The target is a polymerase nucleotidyl transferase domain-containing protein from Rhodospirillales.

Target sequence: MATALQLPAGVSAEDIKALASRYGASNLRVFGSRATGRARPDSDLDLLVELEPGRDLFDLIELKHALEERTGAAVDVVTERGLSPYMRDGILQSARSL

Starting minibinder: PEELSKEEKKLLRKAIKIAEGDGSDEGAKKIVTIMLEKGGEAPDGEEPTDEQVANFKEKLLKLAKEDPEKFRRFIRGFLSLEKFARYRFPPQ

Folding the sequences together gives this model.
């Protein structure tokens, strides 16, 4: 890890990846203020994920809620295909791997 | 909080119509279609298939009947995704 991500206190990248795996999510990347170094302690945790085949919006939203319970932070979880085409390139450029 | 906004209540009423089996409601079908598109279920640039819509509707129906509180949380989570996309990264 060349650059530290600004994760919520008490939560490791490994914790987030393990939890996401239970919902079929992989290739986790952080974007938004926590990826750019501008996060405050109460900033959202914004995650870009890939869902395995057969998973759907229910899995995505269950993962969001599970992460919010684990971290105490507001969490947004999105897939590349679920992003607005207008936002996709910008998010992909700023996203950083867990 | 436990309170829902006016927009969330409107969406919830439409989703409840889906759960009650009133699948002819065009508004309810539109809501399911948007959910599938935002969840990445649809092929790139295409609308969800009728089978995808029917399958997701059945999942919503089951959740609404078996766990109404979890259903409400699902709806709020879905609406949160819409707000995030609009706020954080506007189009160029």

Every structure and binding outcome here is a computed prediction, and nothing has been measured.

D44W/L63W/F84N is evaluated for binding, and the predicted call is unfavorable. In the starting binder, Asp44 rests against target Arg81, Leu63 against target Phe58, and Phe84 against target Phe31 and Asp76. The variant has no reliable pose, so blaming the bulky tryptophans or the lost aromatic ring would be guesswork.

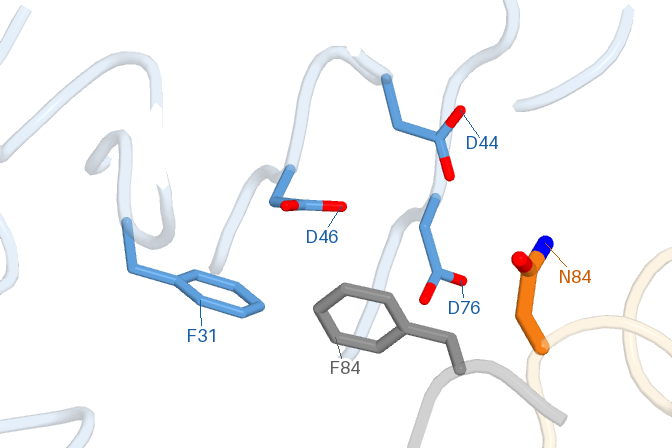
F84N near target Phe31 and Asp76, with the old side chain gray, the new one orange and the target's residues blue. These views use one predicted model apiece and draw its polar contacts as dashes; the discussion ignores those that don't recur across predictions.

The predicted binding call for F56I/G77W/S80Y is a large loss. Binder Phe56 originally covers target Leu57 and Phe58, Gly77 grazes target Ile61 and Lys64, and Ser80 hydrogen-bonds to that lysine. No dependable complex emerges, perhaps because large rings cannot fit where such small residues sat.

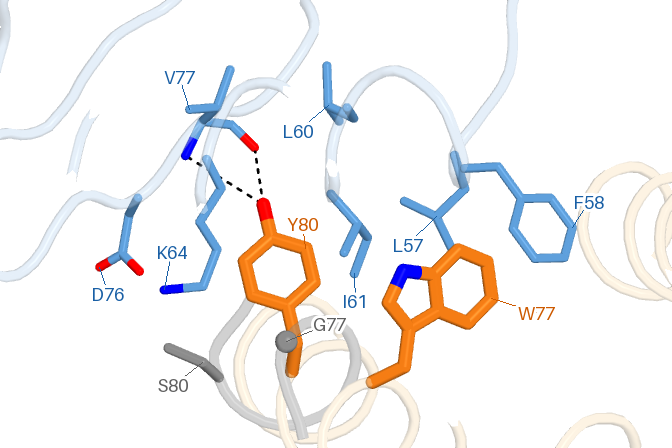
G77W and S80Y near target Ile61, Lys64 and Asp76.

When D44S/K59F/F74L enters the starting design, predicted binding declines sharply. Binder Lys59 had formed a salt bridge with target Asp56, which phenylalanine cannot do, and Phe74 had spanned target Leu57, Phe58 and Ile61. Either change could matter, but the new pose is too uncertain to tell.

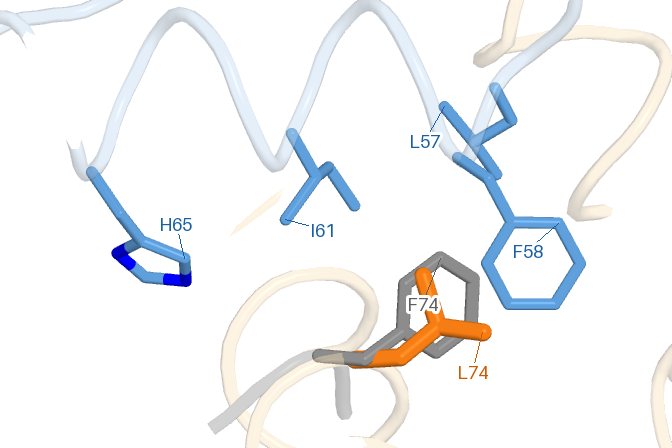
F74L laid onto the earlier pose, with target Leu57, Phe58 and Ile61.

K59L/F84M/F89T leaves a much weaker binder in the prediction, again without a trustworthy pose. The swaps remove the charge that paired with target Asp56 and the ring that met target Phe31. Binder Phe89 had no stable contact, making it the less obvious suspect.

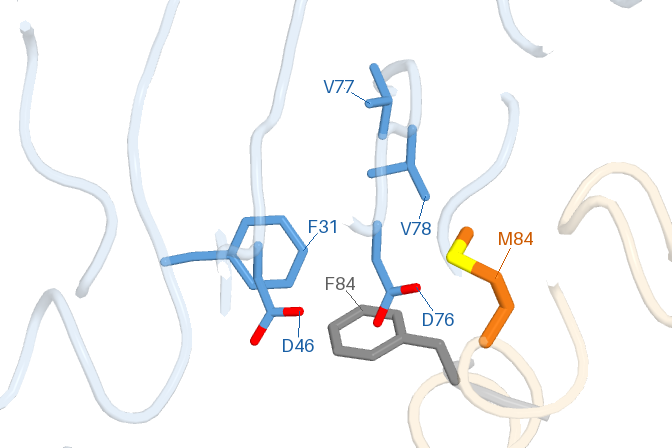
F84M near target Phe31, Asp76 and Val78.

As a result of K38R/L60Q/K70R, predicted affinity decreases. Binder Arg70 keeps the salt bridge to target Glu62, Gln60 still meets target Phe58, and Arg38 finds no lasting partner. Binder Arg73 gains a salt bridge to target Glu69, but Met35 loses target Leu57. Poorer hydrophobic packing may outweigh the added charge pair.

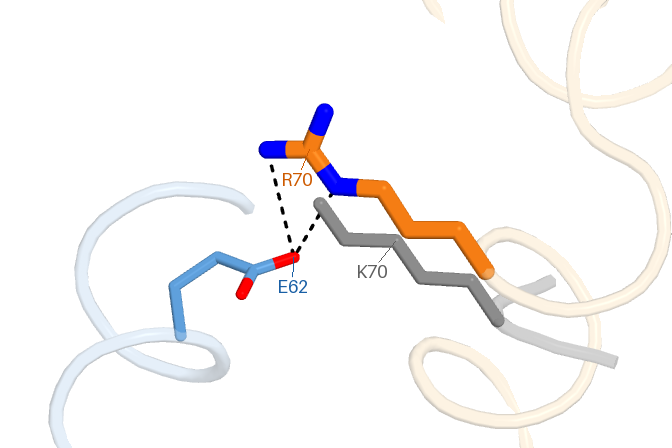
K70R beside target Glu62.

Evaluated for binding, F78Y/R88E/F89N gets a roughly neutral prediction. Binder Tyr78 lies against target Leu57 as phenylalanine did, so the added hydroxyl seems tolerated. Binder positions 88 and 89 make no consistent contact before or after. The starting sequence remains the best design so far.

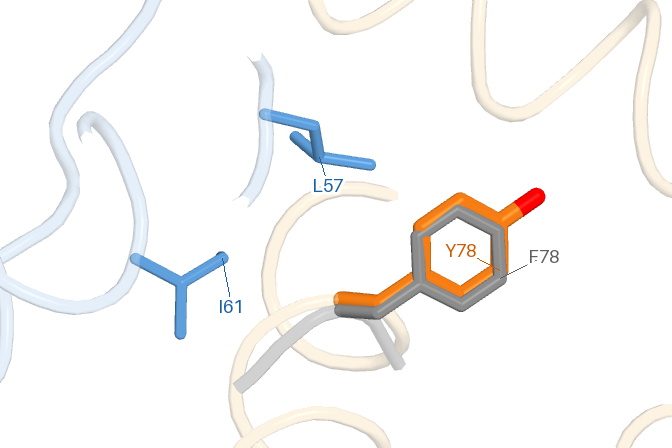
F78Y beside target Leu57 and Ile61.

For F56L/K70R/G77L, the computed binding call is a heavy loss, with no reliable pose. Binder Arg70 has already proved able to pair with target Glu62. Suspicion therefore leans toward the ring removed from target Leu57 and Phe58, or the leucine added close to target Ile61 and Lys64.

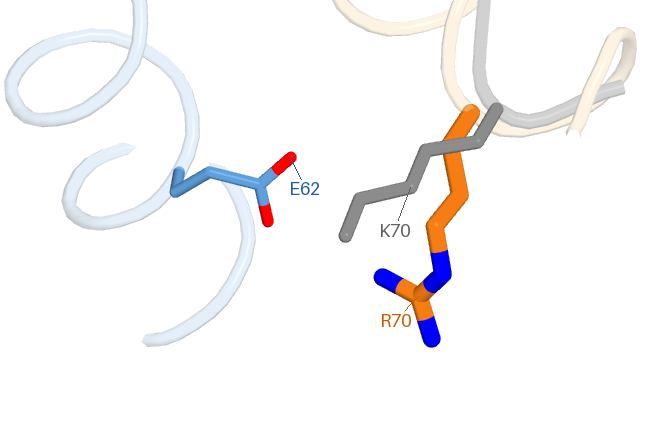
K70R laid onto the earlier pose, with target Glu62.

With L60V/R73Y/Q92N introduced, modelled binding falls steeply. Binder Leu60 had touched target Phe58, Arg73 had lain along target His65 with a backbone hydrogen bond, and Gln92 had no regular partner. Shorter valine may not reach Phe58, though the uncertain pose leaves the cause open.

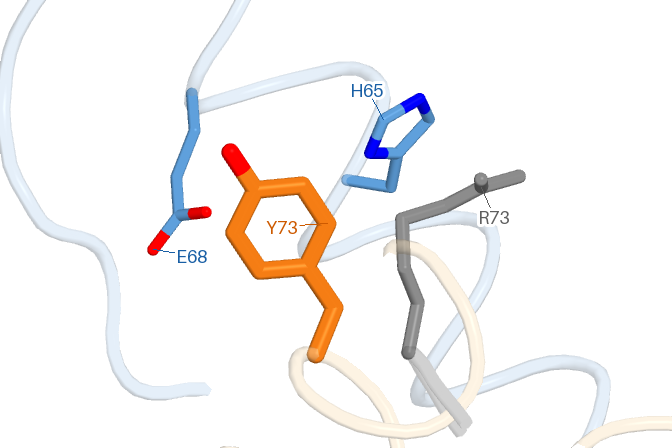
R73Y near target His65 and Glu68.

G39A/F56Q/A85T makes a stronger predicted binder. Where binder Gly39 only brushed the target, Ala39 nestles against target Asp56 and Leu57 and makes a backbone hydrogen bond to Thr79. Binder Gln56 trades hydrophobic packing for a hydrogen bond to target Asp56, while Thr85 skims target Gly82 and Ser84.

Binder Met35 and Lys38 also pick up target Phe58 and Leu57, respectively, so the patch that Phe56 covered is still occupied. No single swap can take the credit, and all three carry forward in the best design so far.

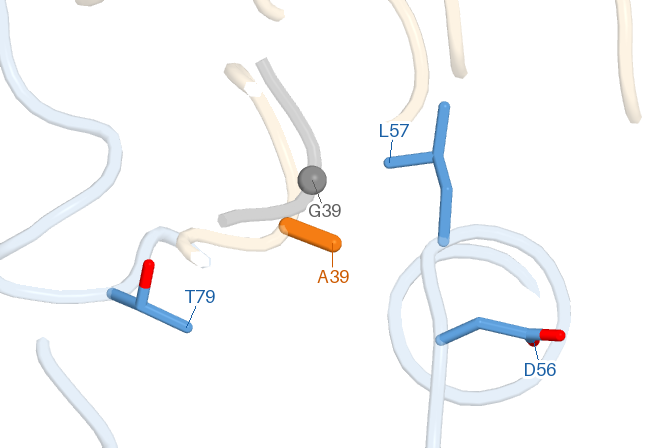
G39A beside target Asp56, Leu57 and Thr79.

Following A42I/Y87F/R88E, predicted affinity drops greatly. Binder Ile42 adds a backbone hydrogen bond to target Arg81, and Phe87 remains peripheral. Glu88 removes a like-charge encounter with target Arg88 but gives up packing on target Pro85. The cost may lie farther away, where binder Met35, Lys38 and Ala39 each lose a recently gained contact.

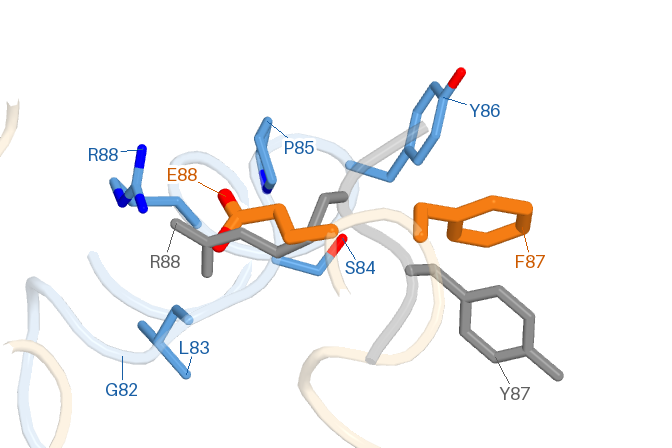
R88E and Y87F near target Ser84, Pro85, Tyr86 and Arg88.

The predicted verdict on R73E/L81E/Y87R is strongly unfavorable, and no convincing pose forms. Binder Arg73 had engaged target His65, Tyr87 had grazed target Tyr86, and Leu81 had sat lightly against target Leu57, Leu60, Val77 and Val78. A carboxylate in those greasy surroundings is plausibly costly.

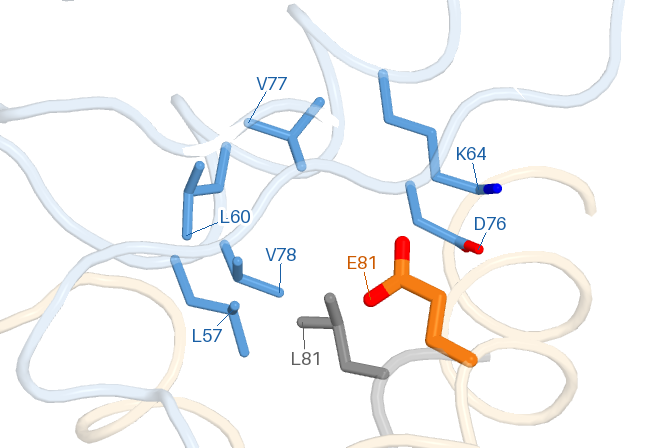
L81E near target Leu57, Leu60, Asp76 and Val78.

The binding call for Q56Y/S80K/R88E is a large predicted loss. Binder Tyr56 packs against target Asp56, Leu57 and Phe58, exchanging the hydrogen bond to Asp56 for one to Leu57's backbone. Binder Lys80 and Glu88 hold no contact, and Met35, Lys38 and Ala39 all lose packing. The ring may be displacing its neighbors.

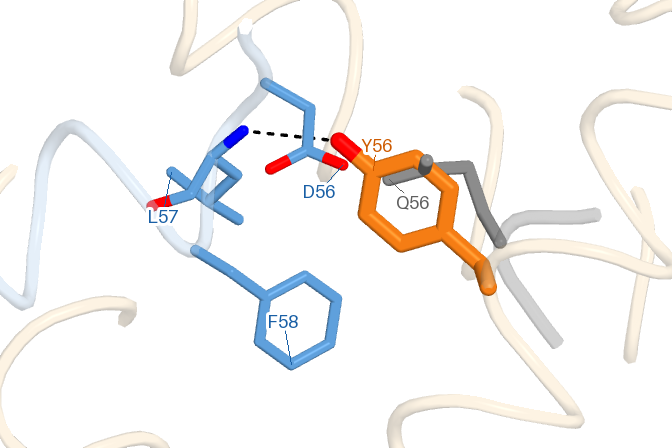
Q56Y beside target Asp56, Leu57 and Phe58.

When K38M/P43A/D44E joins the best design so far, predicted binding improves greatly. Binder Met38 keeps lysine's contact with target Leu57, now with an uncharged chain that should suit it better, and makes a backbone hydrogen bond to target Thr79 as Ala39 loses its own. Binder Ala43 eases away from target Arg81, and Glu44 just reaches target Pro85.

Elsewhere, binder Leu81 settles against target Lys64 and Asp76 and Phe84 gains target Leu83, although binder Lys83 loses a salt bridge to target Asp44. The gain may reflect better seating overall. All three swaps carry forward.

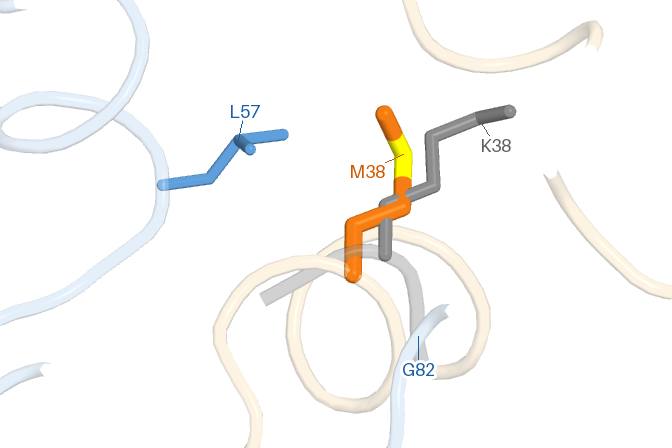
K38M near target Leu57 and Gly82.

A43L/K70Q/L81V yields a weaker predicted binder. Binder Gln70 loses both the packing and the salt bridge with target Glu62, and Leu43 finds no partner. The shorter Val81 meets target Leu60 instead of Lys64 and Asp76, while binder Phe84 lets go of target Leu83. Lost charge and lost reach could both contribute.

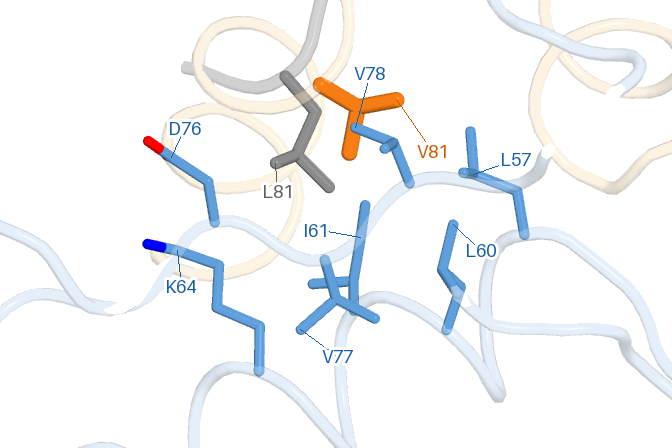
L81V near target Leu60, Lys64 and Asp76.

With E69A/F84Y/R86E, computed affinity decreases sharply. Binder Phe84 had nested among target Phe31, Asp76, Val78, Leu83 and Met87, its backbone bonded to that of target Ser84. Tyr84 keeps none of this, suggesting that the largely hydrophobic pocket disfavors a hydroxyl. Binder Glu86 also loses arginine's contact with target Ser84, while position 69 stays uninvolved.

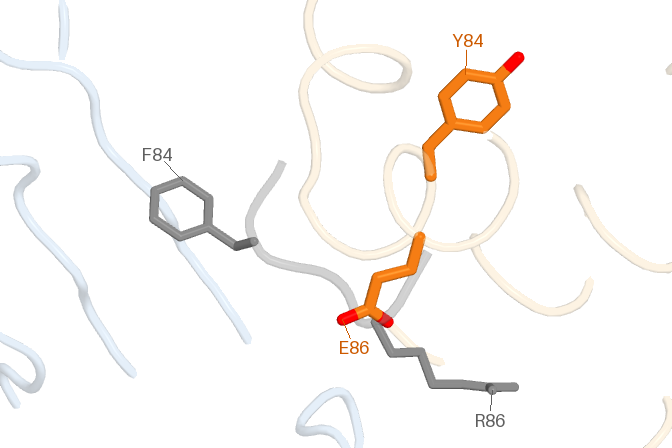
F84Y and R86E, with the old binder laid onto the new pose and no target residue close enough to draw.

Assessed for binding, G40A/L81V/F89V is predicted to be highly unfavorable, with no dependable pose. Binder Gly40 had made a backbone hydrogen bond to target Thr79, and may need glycine's flexibility to do so. The valines shrink binder Leu81 and Phe89, the latter now resting on target Ser84, Tyr86 and Met87 in the best design so far.

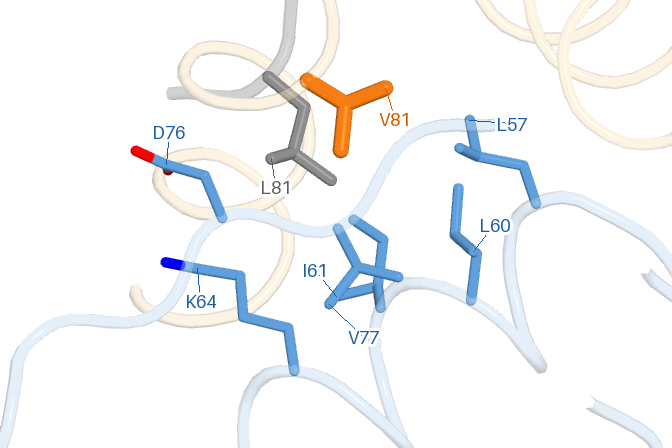
L81V near target Lys64, Asp76 and Val77.

The modelled call for A42G/K83L/T85A is a major loss. Binder Gly42 gains a backbone hydrogen bond to target Arg81, while Leu83 and Ala85 lose faint contacts with target Asp76 and with Gly82 and Ser84, respectively. Between them, binder Phe84 loses target Leu83 and its backbone bond to Ser84, so its neighbors may help position it.

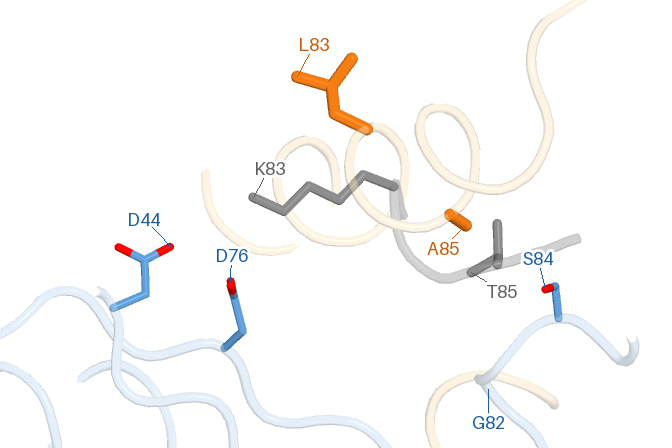
T85A and K83L near target Asp76, Gly82 and Ser84.

Once Q56S/L63H/F74W is introduced, predicted binding declines substantially. Binder Ser56 loses the hydrogen bond to target Asp56, presumably for lack of length. Binder His63 and Trp74 keep their predecessors' partners around target Phe58, yet Leu81 loses target Lys64 and Phe89 slips off target Tyr86 and Met87. The local contacts do not explain these distant losses.

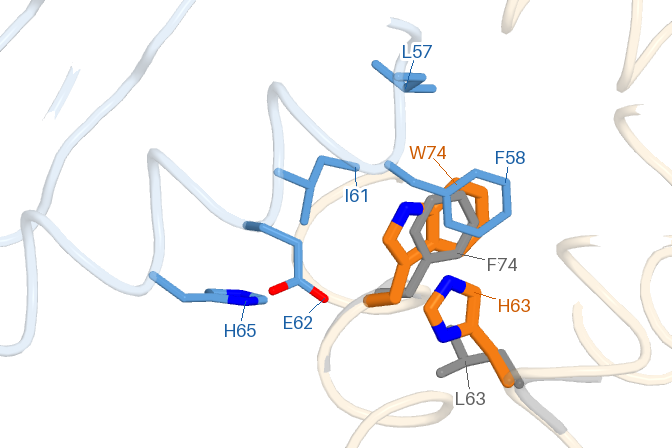
F74W and L63H near target Leu57, Phe58 and Ile61.

R73L/F78I/F89V leaves a far weaker binder by prediction. Binder Leu73 retains target His65 and Ile78 retains target Leu57, but Val89 loses phenylalanine's hold on target Ser84, Tyr86 and Met87. Binder Leu81 also shifts from target Lys64 and Asp76 to Val78. The ring at 89, dispensable in the starting design, may matter once it has a surface to rest on.

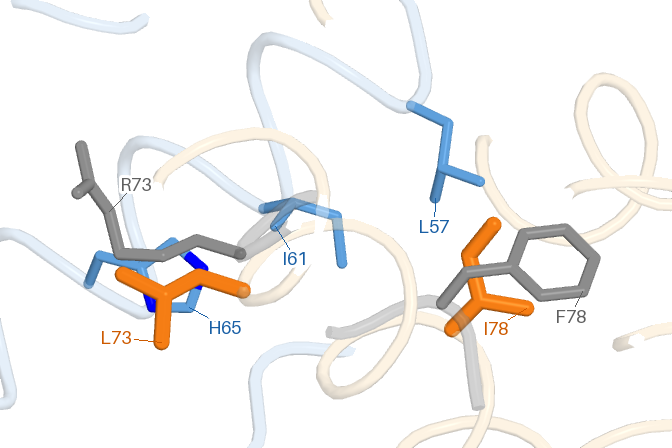
R73L and F78I near target Leu57, Ile61 and His65.

The best design overall combines G39A/F56Q/A85T with K38M/P43A/D44E. It has a confidently modelled interface and is predicted to bind far better than the start.

Final sequence: PEELSKEEKKLLRKAIKIAEGDGSDEGAKKIVTIMLEMAGEAAEGEEPTDEQVANQKEKLLKLAKEDPEKFRRFIRGFLSLEKFTRYRFPPQ

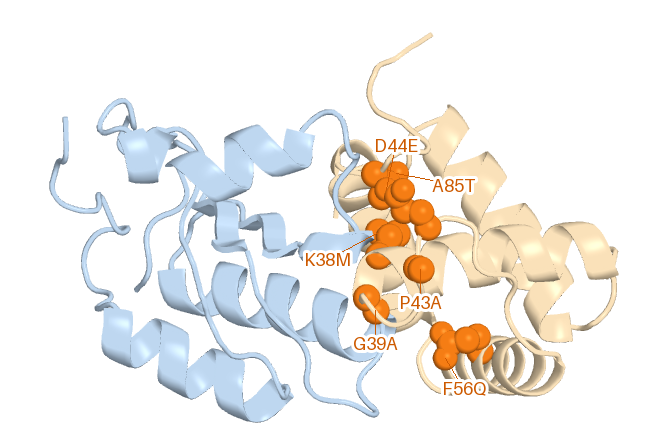
The final complex, with the target pale blue, the binder pale orange and the side chains that differ from the start as orange spheres.

The predictions favor hydrophobic cover over target Leu57, Phe58 and Ile61, supplied by binder Met35, Met38, Ala39, Leu60, Leu63, Phe74 and Phe78. At the edges they favor a glutamine at binder position 56 and a lysine at 59 for target Asp56, a positive charge at 70 for target Glu62, and Arg73 along target His65. Binder Met38 and Gly40 add backbone hydrogen bonds to target Thr79.

They also favor filling a second patch, with binder Phe84 among target Phe31, Val78, Leu83 and Met87, Leu81 reaching target Lys64 and Asp76, and Phe89 lying on target Tyr86 and Met87.

Because the swaps come in groups, the warnings are inferences. The predictions argue against bulk at binder positions 77 and 80, shortening or charging Leu81, replacing Phe84, and shrinking Phe89 once it is engaged. They also discourage a new local contact that comes at the expense of packing elsewhere.